Recognizing a helix and strand surface on an ACT domain

A protein surface that mixes hydrocarbon side chains, backbone amides and charges poses a problem of accounting: a partner must cover the nonpolar parts while compensating polar groups for the water they lose. An 81-residue helical minibinder faced this problem on an ACT domain-containing protein from a Clostridiaceae bacterium. All structures were computed, and the effect of each change was inferred from those models rather than measured.

The target sequence was: MAERYLLVSEDVCPAIFGKVVQAKKLLTLYKDKTQTEILNEVGISRSAFYKYKDKVFVYDRLPHSKVVSLYFVVEDFSGILHAIIGEIAKSKGNILTINQNVPQNGIADVIISIDTECMIENVDAVLKRISEINGVRRSEILNREME

The starting binder was: SREERRARRFVERAEEQVAQYREAIRRARAKGDKEKAKYLLKRFRTFASLVLVYLELKGEEEASRFFQRVLEEAERALSAQ

Computed backbone of the complex, before any changes:
């Protein structure tokens, strides 16, 4: 793996690169199909497949661009929720929805869904910092992709 | 830009939630359910406040002015309860 690679948006790549990636995926999923059958299904020649199969890969940051639902239990609204919003925004998390319950005895739970595609750090690191804010009782990820 | 598209989608979803809160509150009031109406108004106020903070951090001036008015609406309604 000493080769140098460029990271390129799919919409400016030749369509053949997408077919190569799809063929590689199907070869992994369907062990009972021949390579010839899969290449025919994808619509790519054997020669084109071999030319690119070891040169073209999916940049697999899609799990980090998935929607993550963050669950918080916080004491009293003395700015704690605003601080949580601030930490998410500072990390370039893109908030999609905010759903909160009314405080009961000074305690409230909030679910914030975020798109992690543009985040500049791991969501776990953001949650760790949030968990250290005075008044945050719980913080966790509800729907972790790939876990 | 992509950032502008993301902000627009967030605002659209938030506006839909505003409409849902207003309708739910209107229904609770029509039934004379003052406790449910107060509960929903508190949720509406908190929602508007959090949306406003986020929009201000993203520099969305027009959307921020809109949600400032929504927050004021919710606060006035709670004061009248």
């Amino acid at each position: 793996m000493a080769e140098r690679y460029l990271l390129v948006s799919e919409d400016v790549c030749p369509a053949i690169f997408g077919k190569v990636v799809q063929a590689k995926k199907l070869l992994t999923l369907y062990k009972d199909k021949t390579q010839t059958e899969i290449l025919n299904e994808v619509g790519i020649s054997r020669s084109a497949f071999y030319k690119y199969k070891d040169k073209v890969f999916v940049y697999d940051r899609l799990p980090h661009s998935k929607v993550v639902s963050l669950y918080f239990v916080v004491e009293d609204f003395s700015g704690i929720l605003h601080a949580i919003i601030g930490e998410i925004a500072k990390s370039k998390g893109n908030i999609l929805t905010i759903n909160q319950n009314v405080p009961q005895n000074g305690i409230a739970d909030v679910i914030i869904s975020i798109d992690t595609e543009c985040m500049i750090e791991n969501v776990d690191a953001v949650l760790k910092r949030i968990s250290e804010i005075n008044g945050v009782r719980r913080s966790e990820i509800l729907n972790r992709e790939m876990e | 830009s992509r950032e502008e598209r993301r902000a627009r989608r967030f605002v659209e979803r938030a506006e839909e939630q505003v409409a849902q809160y207003r309708e739910a509150i209107r229904r609770a009031r029509a039934k004379g359910d003052k406790e449910k109406a107060k509960y929903l108004l508190k949720r509406f106020r908190t929602f508007a406040s959090l949306v406003l903070v986020y929009l201000e951090l993203k520099g969305e001036e027009e959307a921020s002015r809109f949600f400032q008015r929504v927050l004021e609406e919710a606060e006035r309604a709670l004061s009248a309860q």

The site comprised a target helix carrying Leu81, His82, Ile85 and Ala89, a strand from Asn94 to Gln100, the loop at Val102, and a patch around Asp115, Glu117 and Cys118. The binder met it with its first and second helices. Each round changed the best design so far, called the parent sequence, and was compared with it.

The first round combined R6M and R13N in the first helix, and the predicted effect was favorable for binding. Binder Arg6 had rested against target Asn94 and formed a salt bridge with Glu117, whereas Met6 lay against Asn94 and Asp115. Binder Arg13 had only grazed the target, but Asn13 hydrogen-bonded to the backbone of Leu96 and touched Thr97, as suits a short amide beside a strand. Nearby, binder Arg2 moved its salt bridge from Glu117 to Asp115, and binder Phe10 reached Ile98. Neither change could be credited alone, and both were carried forward.

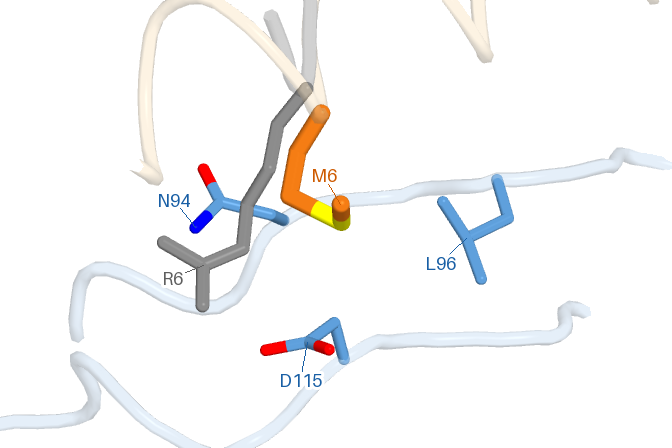
R6M near target Asn94, Leu96 and Asp115, with the old binder laid onto the new pose; the old side chain is gray, the new one orange and the target's residues blue. Dashes in these pictures mark polar contacts in a single prediction; the text goes by what most predictions agree on, which may be fewer bonds.

Next came M6Q with E12I, which lowered the predicted affinity relative to the parent sequence. Binder Gln6 formed hydrogen bonds with target Asn94 and Asp115, but Asn13 lost its bond to the Leu96 backbone. Binder position 12 had no lasting target contact as either residue. The new bonds may not have repaid the cost of desolvating an amide, although E12I could also have contributed. The pair was discarded.

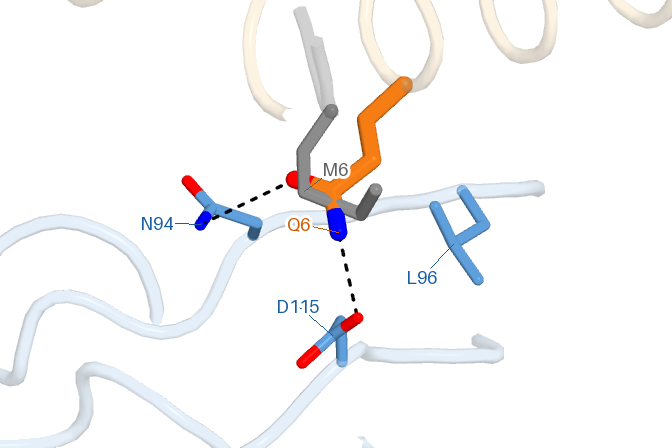
M6Q beside target Asn94, Leu96 and Asp115.

The L50G change, in the second helix, severely compromised the modelled affinity. Binder Leu50 had nestled against target Leu81, His82 and Ile98, while glycine only brushed the target helix, and the bond from binder Gln17 to Asn99 also disappeared. Removing the side chain probably left a nonpolar hollow unfilled, and glycine tends to weaken helices as well. Leucine stayed.

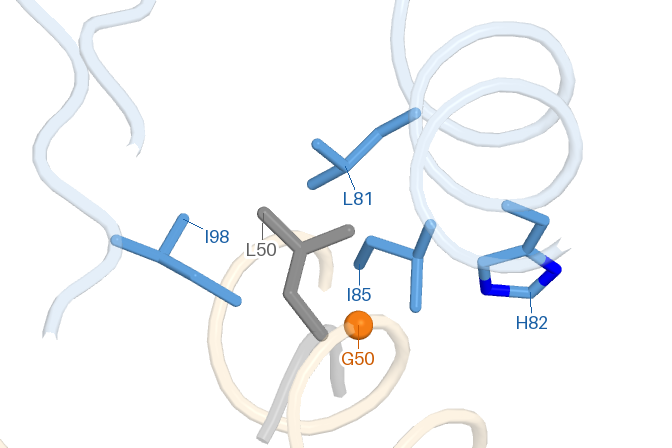
L50G among target Leu81, His82, Ile85 and Ile98.

For F10V with V53N, the predicted binding outlook was strongly negative. In the parent sequence, binder Phe10 covered target Ile95, Leu96 and Ile98, and binder Val53 touched His82. The variant could not be placed reliably on the target, so its contacts were unknown. Shrinking one nonpolar group and making another polar plausibly weakened the hydrophobic interface, but the effects could not be separated. Neither was kept.

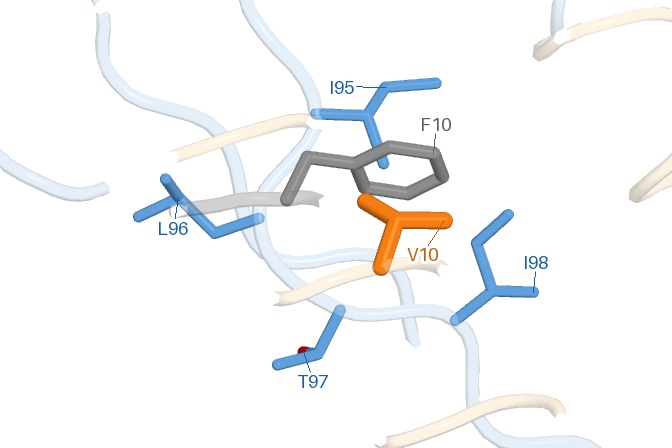
F10V with target Ile95, Leu96, Thr97 and Ile98.

The following round introduced K58Y in the second helix, with a computed effect that was highly unfavorable. Binder Lys58 had hydrogen-bonded to target Asn94. With tyrosine there was no trustworthy model of the complex, so any structural explanation was conjecture; a rigid ring may be a poor substitute for a flexible amine. The change was dropped.

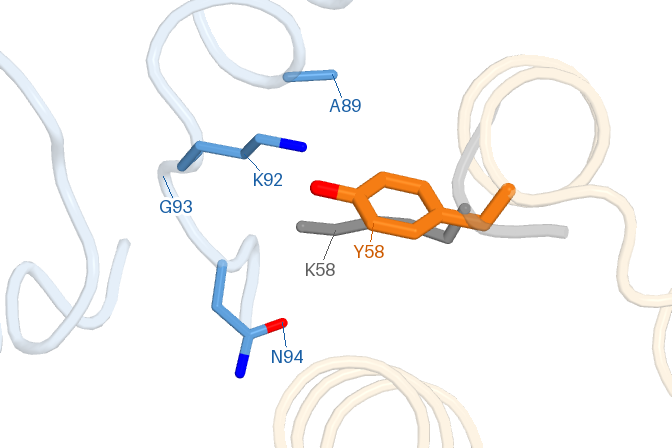
K58Y near target Ala89, Lys92, Gly93 and Asn94.

With K58H, the expected affinity fell far below that of the parent sequence. The binding arrangement was again too uncertain to interpret. Histidine can form hydrogen bonds, but it is shorter than lysine and mostly uncharged, and it may not have reproduced the approach to target Asn94. Lysine was retained.

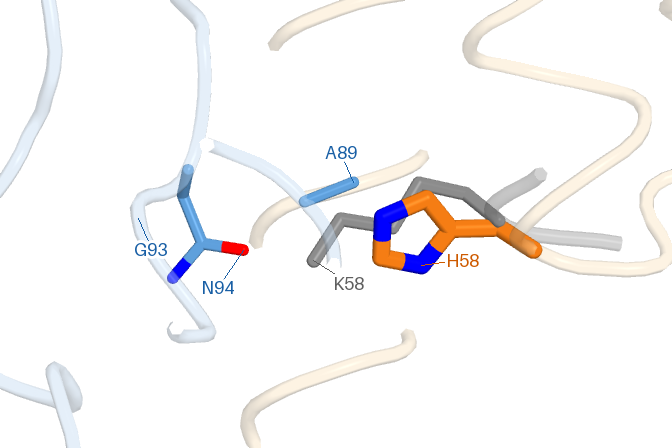
K58H near target Ala89, Gly93 and Asn94.

The R2N change, at the start of the first helix, compromised the predicted affinity. Binder Arg2 had paired with target Asp115 and lain along Glu117 and Cys118. Asn2 offered a hydrogen bond to Glu117 but gave up the rest, suggesting that it was too short to span this patch. It was set aside.

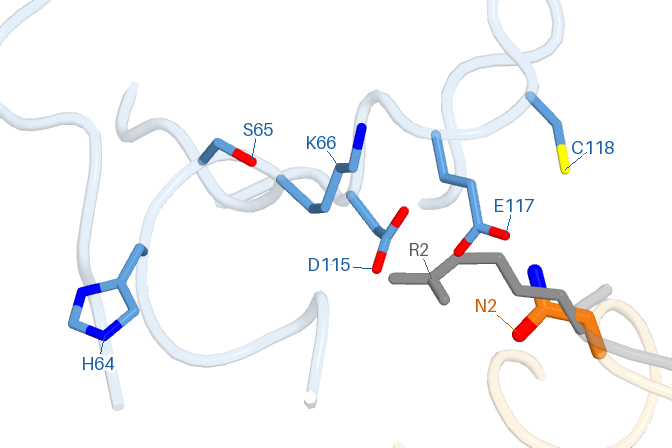
R2N near target Asp115, Glu117 and Cys118.

When F10V was paired with Y39I, the modelled outlook was very poor. Binder Val10 barely reached target Ile95 and Leu96 and missed Ile98, and Asn13 slipped off Thr97. In the second helix, Ile39 lost the contact that Tyr39 had made with target Val102. Each replacement of a ring by a smaller branched group uncovered nonpolar surface, so either could have contributed. Both were rejected.

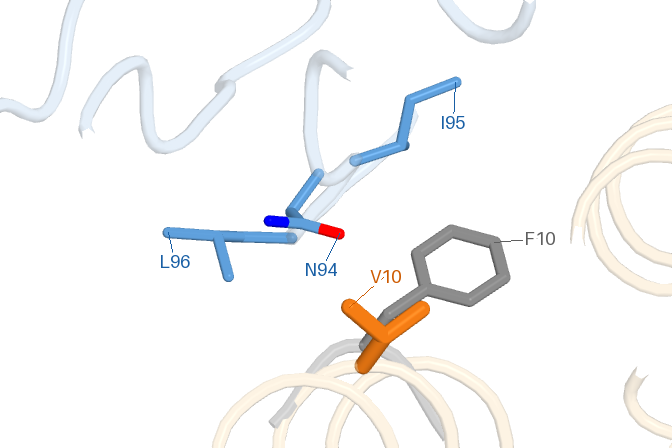
F10V beside target Asn94, Ile95 and Leu96, with the old binder laid onto the new pose.

Another round made K58R, and its predicted effect was unfavorable. Binder Arg58 preserved both the positive charge and the hydrogen bond to target Asn94, while the more distant binder Arg43 lost touch with Val102. The local contacts did not explain the decline. Taken with the tyrosine and histidine variants, it suggested a preference for the slender shape of lysine as well as its charge, and Lys58 remained.

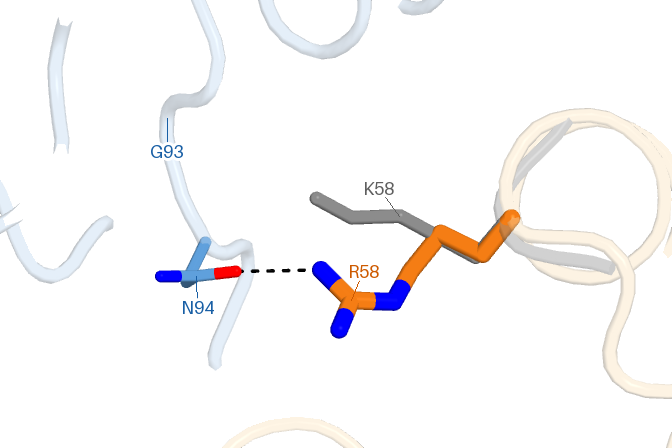
K58R beside target Gly93 and Asn94.

With R2Y, the computed affinity rose relative to the parent sequence. Binder Tyr2 replaced the salt bridge to target Asp115 with a hydrogen bond and lay against Asp115, Glu117 and Cys118, while binder Glu3 gained a bond to Asn94. Positive charge was apparently unnecessary here. What arginine and tyrosine shared, and asparagine lacked, was the reach to engage Asp115 while covering its neighbors, and the ring may have provided the better cover. Tyr2 joined the parent sequence.

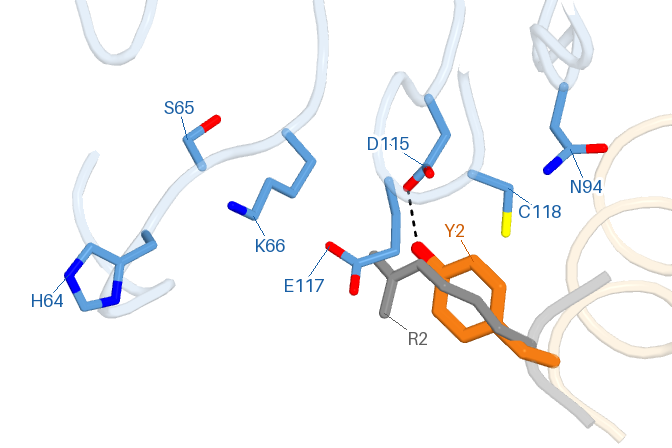
R2Y with target Asn94, Asp115, Glu117 and Cys118.

The M6N change sharply compromised the predicted affinity. Binder Asn6 still touched target Asn94 and now met Leu96, but it no longer reached Asp115. This single change, consistent with the earlier glutamine variant, suggested that a long, largely nonpolar side chain fitted here better than an amide. Methionine was kept.

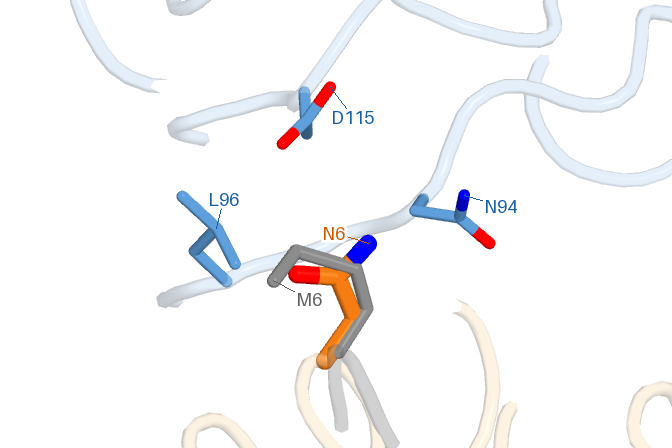
M6N beside target Asn94, Leu96 and Asp115.

For T46N, in the second helix, the predicted outlook was neutral. Binder Thr46 had leaned against target Gln100, which Asn46 only skimmed. That contact seemed to contribute little, and the parent sequence stood.

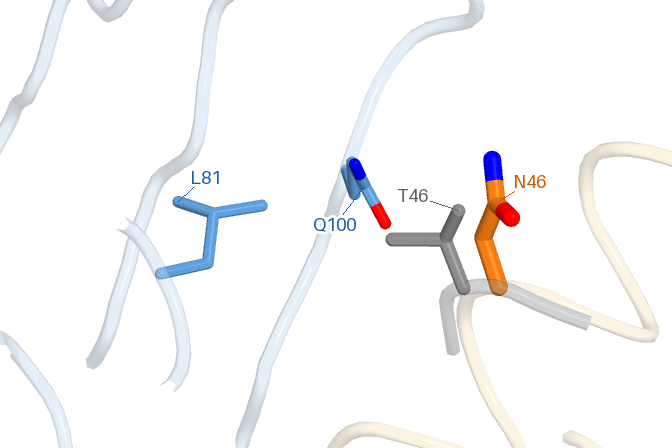
T46N near target Leu81 and Gln100.

The next round joined Y39N to T46Y, and the modelled effect was neutral for binding. Binder Asn39 lost hold of target Val102, while Tyr46 touched Leu81 in addition to Gln100. A gain may have offset a loss, or both positions may simply have been tolerant. Neither change was adopted.

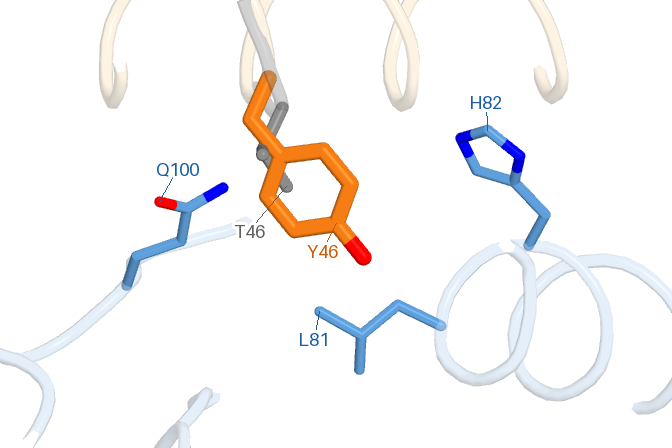
T46Y with target Leu81, His82 and Gln100.

With V53F, the expected affinity was raised above that of the parent sequence. Binder Val53 had touched target His82 but had been out of contact with Ile85 since the first round. Phe53 reached both, presumably burying more of the target helix beneath its larger nonpolar face. The change was carried forward.

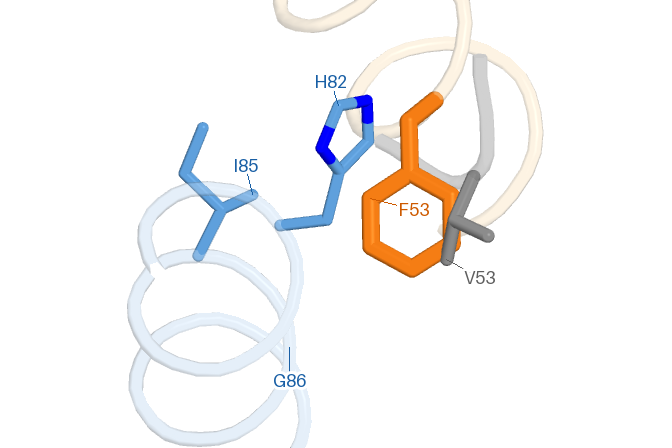
V53F against target His82, Ile85 and Gly86.

The F10Y and R27E changes together greatly compromised the computed affinity. Binder Tyr10 kept target Ile95 and Leu96 but lost Ile98, and binder Leu57 came away from Ala89. Position 27, in the first helix, had no persistent target contact before or after. A hydroxyl may have been unwelcome in the nonpolar setting of position 10, although an indirect effect of the charge reversal could not be excluded. The pair was discarded.

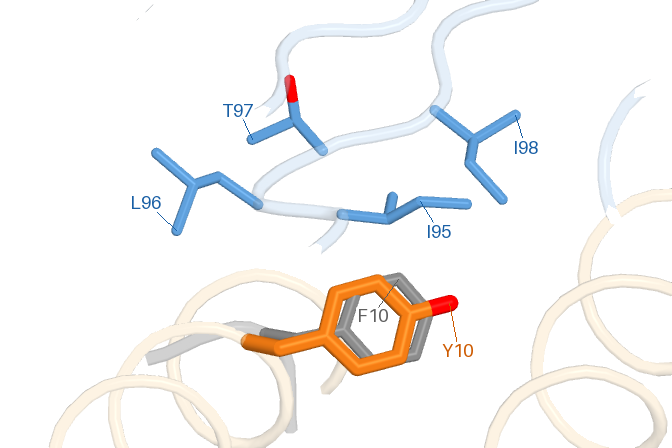
F10Y with target Ile95, Leu96, Thr97 and Ile98.

For R27Q alone, the predicted outlook was neutral. Neither arginine nor glutamine at this binder position engaged the target steadily. Tolerance of the lost charge pointed toward F10Y as the cause of the preceding decline, though glutamate was never tested alone. The parent sequence was unchanged.

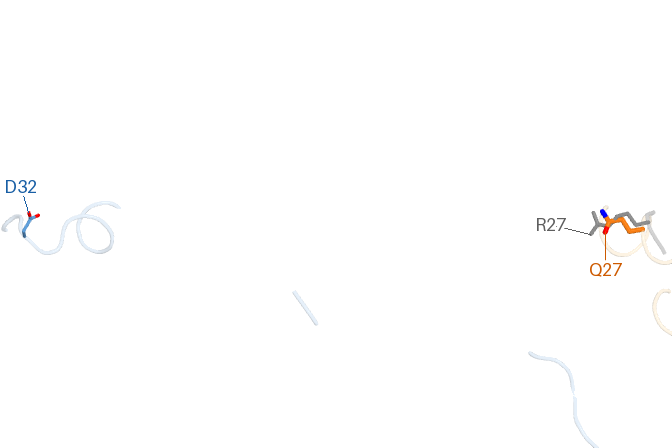
R27Q with target Asp32.

The best design overall carried R2Y, R6M, R13N and V53F. It was predicted to bind far better than the starting binder, and its interface was modelled with confidence.

Its sequence was: SYEERMARRFVENAEEQVAQYREAIRRARAKGDKEKAKYLLKRFRTFASLVLFYLELKGEEEASRFFQRVLEEAERALSAQ

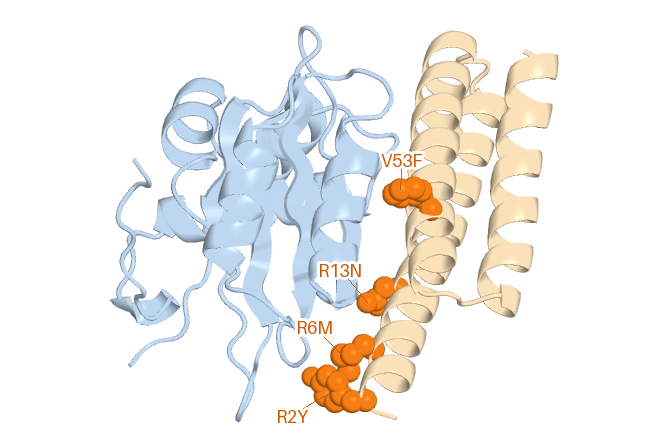
The whole final complex, with the target pale blue, the binder pale orange and the side chains that differ from the start as orange spheres.

The predictions favored a substantial nonpolar center: binder Leu50 among target Leu81, His82, Ile85 and Ile98, Phe53 over His82 and Ile85, and Phe10 across Ile95, Leu96 and Ile98, although position 10 was only varied alongside other changes. Binder Tyr54 and Leu57 extended this surface to target Ala89 but were never tested. Around the center, the models favored a large hydrogen-bonding ring at binder position 2 for target Asp115, methionine at position 6, and lysine specifically at position 58 for target Asn94. Binder Asn13, introduced together with Met6, supplied a bond to the target backbone.

Binder positions 27 and 46 appeared more permissive. The predictions argued against shrinking or adding polarity to the central side chains, placing amides at positions 2 and 6, and replacing Lys58 with a ring or even arginine. On this surface, a hydrogen bond tended to accompany better predicted binding when the side chain making it also fitted its surroundings.